Q: The target is PaREP6, with this sequence: MSKLEKWYRLEEEVREIRRRSADWGFIETLPPKLRAALKYCIETGDLYVASRIAGPTVEEFNELRKKAGIPNVA

The starting nanobody, numbered sequentially along its chain, is: QVQLVESGGGLVQPGGSLRLSCAASGSISSMTIVGWYRQAPGEQRESVASMLSSGLKLYADSVKGRFTISRDNAKNTVALQMNSLKPEDTAVYYCHAYYSSPRLKRNYWGQGTQVTVSS

A: All structures and binding outcomes here are computed rather than measured.

Q: The first trial is I33Y, in CDR1. Which is predicted to bind more tightly, the variant or the starting baseline?

A: The baseline, by far. Ile33 rests against the target's Phe26 and Thr29, while the variant cannot be placed reliably. A bulky ring may not suit this arrangement of the interface.

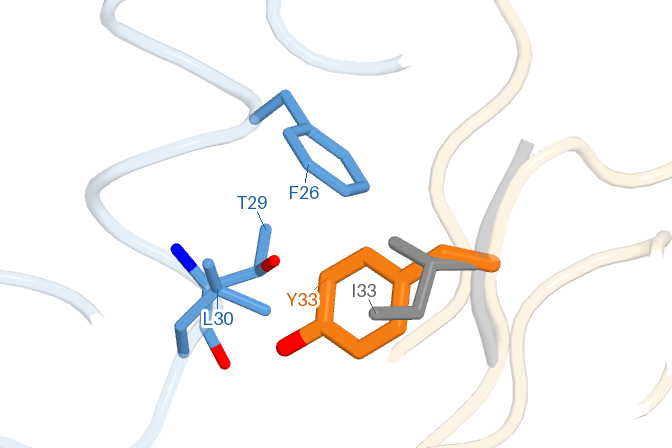
I33Y overlaid on the earlier pose, with the old side chain gray, the new one orange and target Phe26, Thr29 and Leu30 blue. Only one of the repeated predictions is pictured each time, with dashes for its possible hydrogen bonds; some don't hold up in repeat predictions, and the text doesn't count them.

Q: What is the expected effect of Y98F, in CDR3?

A: It is expected to diminish binding greatly. Tyr98 hydrogen-bonds to the target's Asp23 and lies against Asp23, Gly25, Phe26 and Thr29. Phenylalanine lacks only the hydroxyl, yet no dependable pose emerges, suggesting that this group anchors the loop.

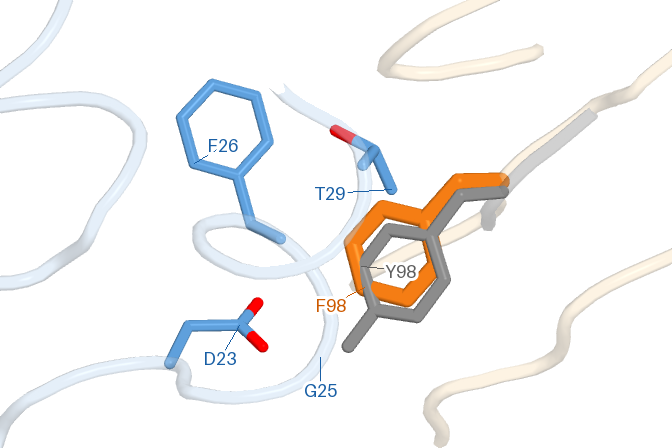
Y98F overlaid near target Asp23, Gly25, Phe26 and Thr29.

Q: Is I33S likely to hurt the interaction?

A: No, it is predicted to help, and becomes the baseline. Serine only grazes the target's Phe26 and Thr29, and the binder's Leu52 and Leu58 lose some packing, but its Ser50 gains a hydrogen bond to Thr29's backbone. Perhaps the smaller side chain lets the surfaces settle differently.

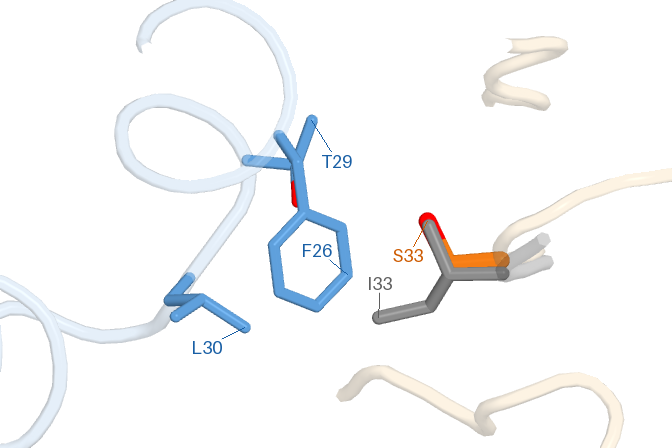
I33S beside target Phe26, Thr29 and Leu30.

Q: Might S33Y with Y98F bind more poorly?

A: Yes, much poorer binding is expected, with no trustworthy pose. The pair removes Tyr98's hydroxyl and puts a ring where Ser33 hardly meets the target. Both replacements have already fared badly alone.

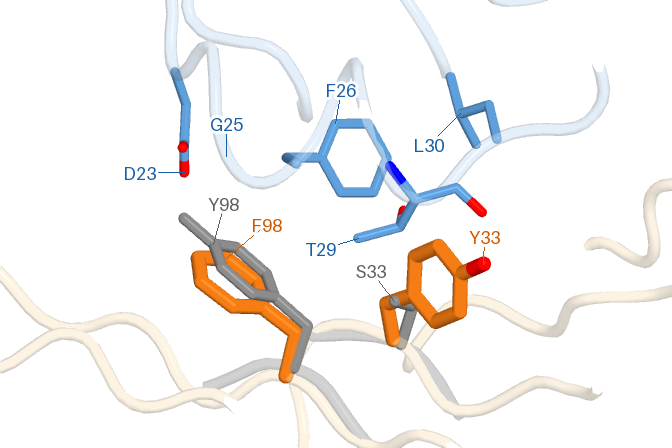
S33Y and Y98F overlaid near target Asp23, Phe26 and Thr29.

Q: Compare S53P plus Y98L with the baseline. Which is favored?

A: The baseline is predicted to bind far better, and the variant's placement is uncertain. Proline cannot keep the hydrogen bond from CDR2's Ser53 to the target's Lys67, and leucine lacks Tyr98's ring and hydroxyl. Either could be responsible.

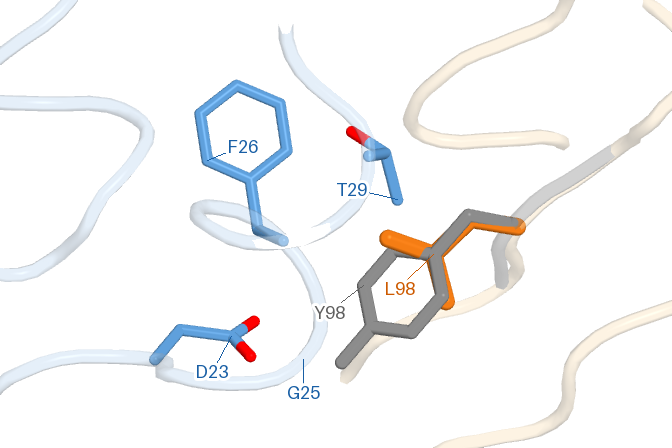
Y98L overlaid near target Asp23, Gly25, Phe26 and Thr29.

Q: What should L52F and S54G, both in CDR2, do to binding?

A: They are expected to weaken it sharply. Leu52 touches the target's Phe26, and Ser54 hydrogen-bonds to its Glu63. The variant has no convincing pose, perhaps through crowding by the ring or loss of the serine's hydroxyl.

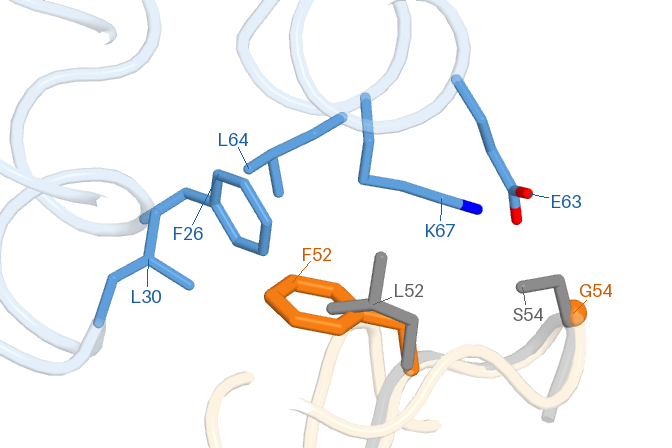
L52F and S54G overlaid near target Phe26, Glu63 and Leu64.

Q: Would S50N with L58D, also in CDR2, hurt?

A: Yes, the predicted harm is large, and no reliable pose remains. Ser50 bonds to the backbone of the target's Thr29, while Leu58 covers its Pro31 and Leu34. Burying a charge on that nonpolar patch is probably costly, though asparagine may contribute too.

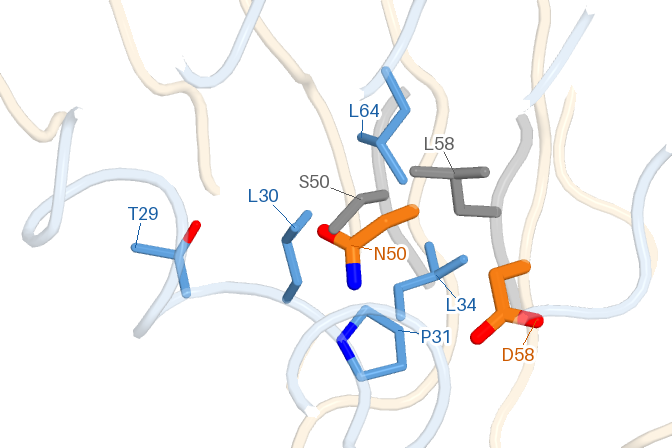
S50N and L58D near target Thr29, Pro31 and Leu34.

Q: Might the next trial, T32Y in CDR1 with L58F, weaken binding?

A: No, it is predicted to bind better, and both mutations enter the baseline. Tyr32 keeps threonine's contact with the target's Phe26 and also reaches Lys67, packing against it and hydrogen-bonding to its backbone. Phe58 trades the target's Pro31 for Pro56 and Leu64 while keeping Leu34. The binder's Leu52 regains Leu64, though Ser50 loses its backbone bond. Broader nonpolar coverage plausibly helps, but neither ring can be credited alone.

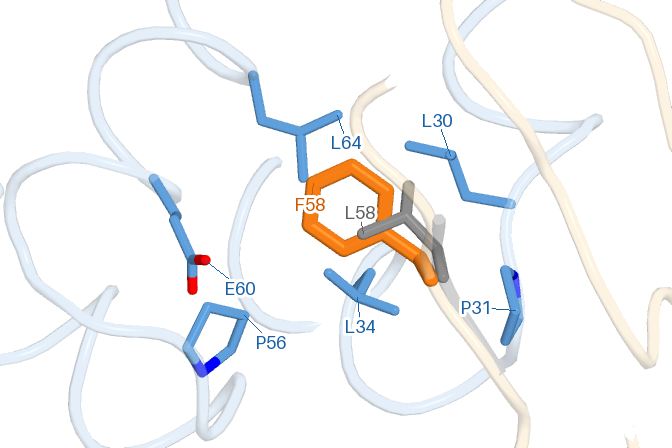
L58F among target Pro31, Leu34, Pro56 and Leu64.

Q: Which comes out ahead, Y98N or the baseline?

A: The baseline, by a wide predicted margin, and the variant has no clear pose. Asparagine is polar but probably too short to reproduce Tyr98's packing and its bonds to the target's Asp23 and the Phe26 backbone.

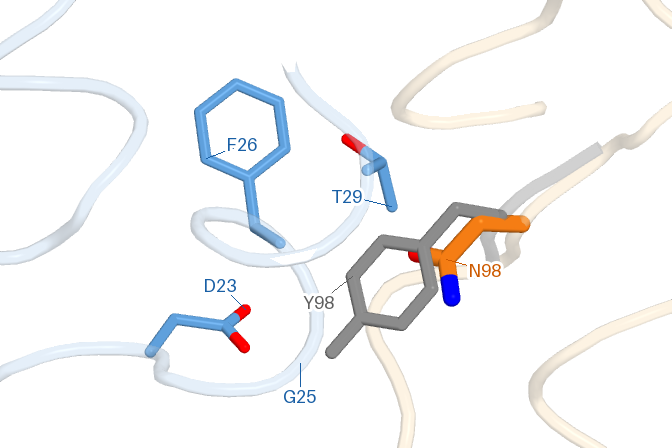
Y98N overlaid near target Asp23, Gly25, Phe26 and Thr29.

Q: What effect is expected from S53Y?

A: A large drop in predicted binding. Ser53 hydrogen-bonds to the target's Lys67, whereas Tyr53 makes no lasting contact. Its hydroxyl presumably sits too far out to substitute.

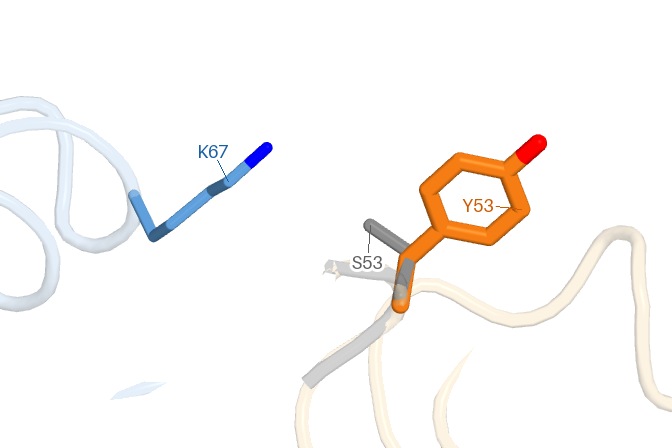
S53Y beside target Lys67.

Q: Is Y32T with F58G likely to hurt?

A: Yes, severely, by prediction, leaving no credible pose. The pair removes Tyr32's reach to the target's Lys67 and Phe58's cover over Leu34, Pro56 and Leu64. Earlier baselines tolerate Thr32, so I suspect the gap left by glycine.

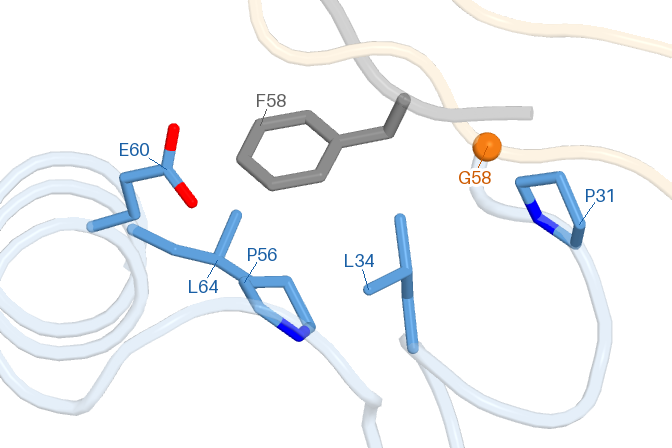
F58G near target Leu34, Pro56 and Leu64.

Q: Might S33Y with L56V, in CDR2, bind more poorly?

A: No, predicted binding is similar, and the baseline stays. Tyr33 adds the target's Leu30 to serine's Phe26 contact, while Val56 keeps Glu60 but loses Glu63. The pose moves: the binder's Tyr32 switches its backbone bond from Lys67 to Leu64, and framework residues Tyr37 and Ser47 each lose one. Tyrosine can therefore fit at 33 in this setting, with gains and losses apparently cancelling.

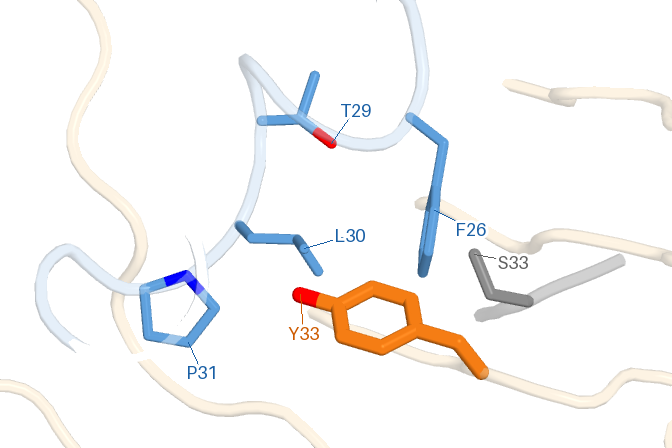
S33Y beside target Phe26, Thr29 and Leu30.

Q: How does S50Q plus S53D compare with the baseline?

A: The variant is predicted to bind more tightly and becomes the baseline. Ser50 only brushes the target, whereas the longer Gln50 hydrogen-bonds to Thr29's backbone and packs against Thr29 and Leu30, which the binder's Ser47 no longer touches. Asp53 turns a hydrogen bond with the target's Lys67 into a salt bridge. Either or both could explain the gain.

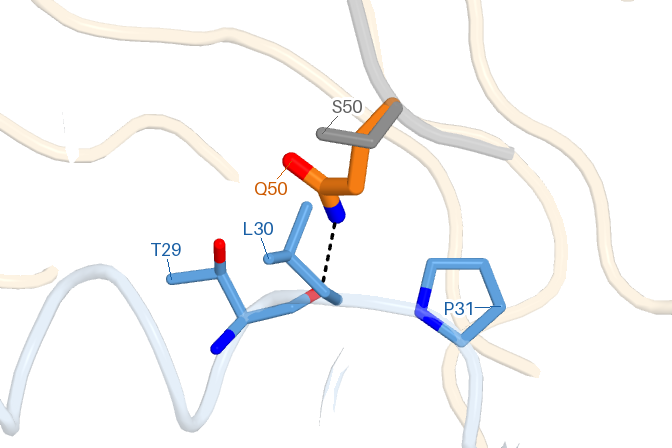
S50Q beside target Thr29, Leu30 and Pro31.

Q: What is expected of Y32F with Y98N?

A: Much weaker predicted binding, without a settled pose. Tyr32 loses the hydroxyl that probably bonds to the backbone of the target's Lys67, and Tyr98's hold around Asp23 goes too. Y98N is damaging alone, so this says little about Phe32.

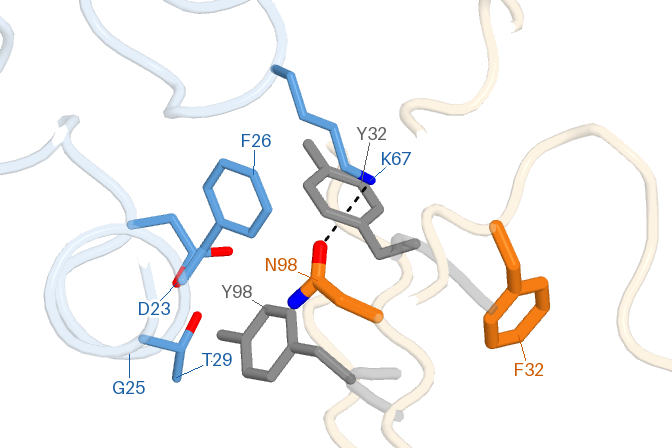
Y32F and Y98N near target Asp23, Phe26 and Lys67.

Q: Could Y32I with L52W hurt the interaction?

A: Yes, it likely hurts a great deal, and the modelled placement is unreliable. Tyr32 and Leu52 both touch the target's Phe26 and Lys67, and Leu52 also meets Leu64. Isoleucine offers no side-chain hydrogen bond, and tryptophan may overfill the space.

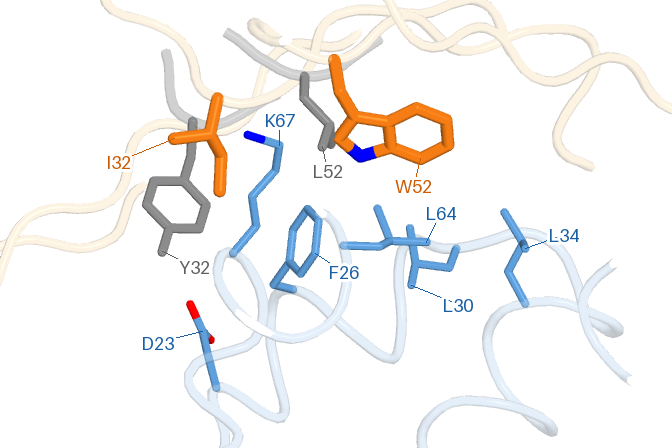
Y32I and L52W near target Phe26, Leu64 and Lys67.

Q: Might L52R with D53E bind more poorly?

A: Yes, far poorer binding is expected, with no firm pose. Arginine puts a positive charge into Leu52's largely nonpolar site, beside the target's Lys67. Glutamate keeps Asp53's charge, but its extra length might disturb the salt bridge.

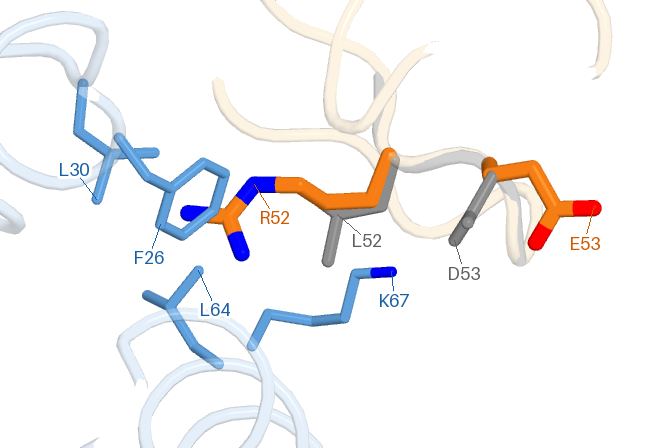
L52R and D53E overlaid near target Phe26, Leu64 and Lys67.

Q: Which design is best overall?

A: The one carrying T32Y, I33S, S50Q, S53D and L58F. It is predicted to bind far better than the start, with moderate confidence in its interface.

Its sequence is: QVQLVESGGGLVQPGGSLRLSCAASGSISSMYSVGWYRQAPGEQRESVAQMLDSGLKFYADSVKGRFTISRDNAKNTVALQMNSLKPEDTAVYYCHAYYSSPRLKRNYWGQGTQVTVSS

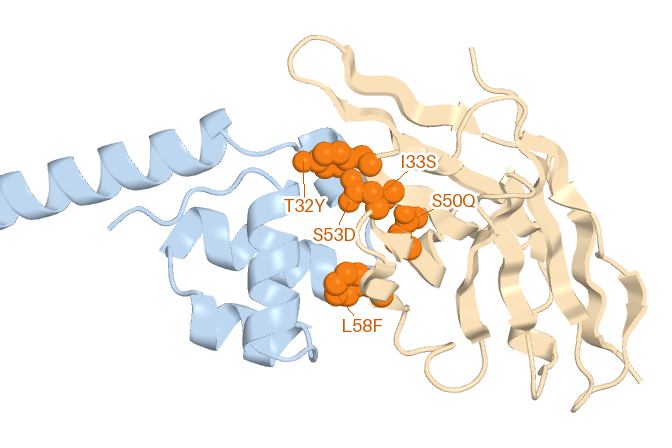
The whole final complex, target pale blue and binder pale orange, with side chains that differ from the start as orange spheres.

Q: What does this target want from a binder?

A: The predictions favor tyrosine at binder position 98, offering both a ring and a hydroxyl to the target's Asp23 and Phe26 region. They favor Tyr32 spanning the target's Phe26 and Lys67, Leu52 against Phe26 and Leu64, and Phe58 over Leu34, Pro56 and Leu64. Among polar residues, they favor a small serine at 33, Gln50 reaching the target's Thr29 backbone, and Asp53 opposite its Lys67. The choices at 32, 50, 52 and 58, and aspartate at 53, rest on paired mutations.

Other modelled contacts are never varied: the binder's Tyr37, Ser47 and His96 around the target's Thr29, Asp61 with its Lys33, and Ser100 and Lys105 with its Asp23.

The predictions argue against replacing Tyr98 or putting tyrosine at 53 and, less directly, against large rings or arginine at 52 and aspartate or glycine at 58.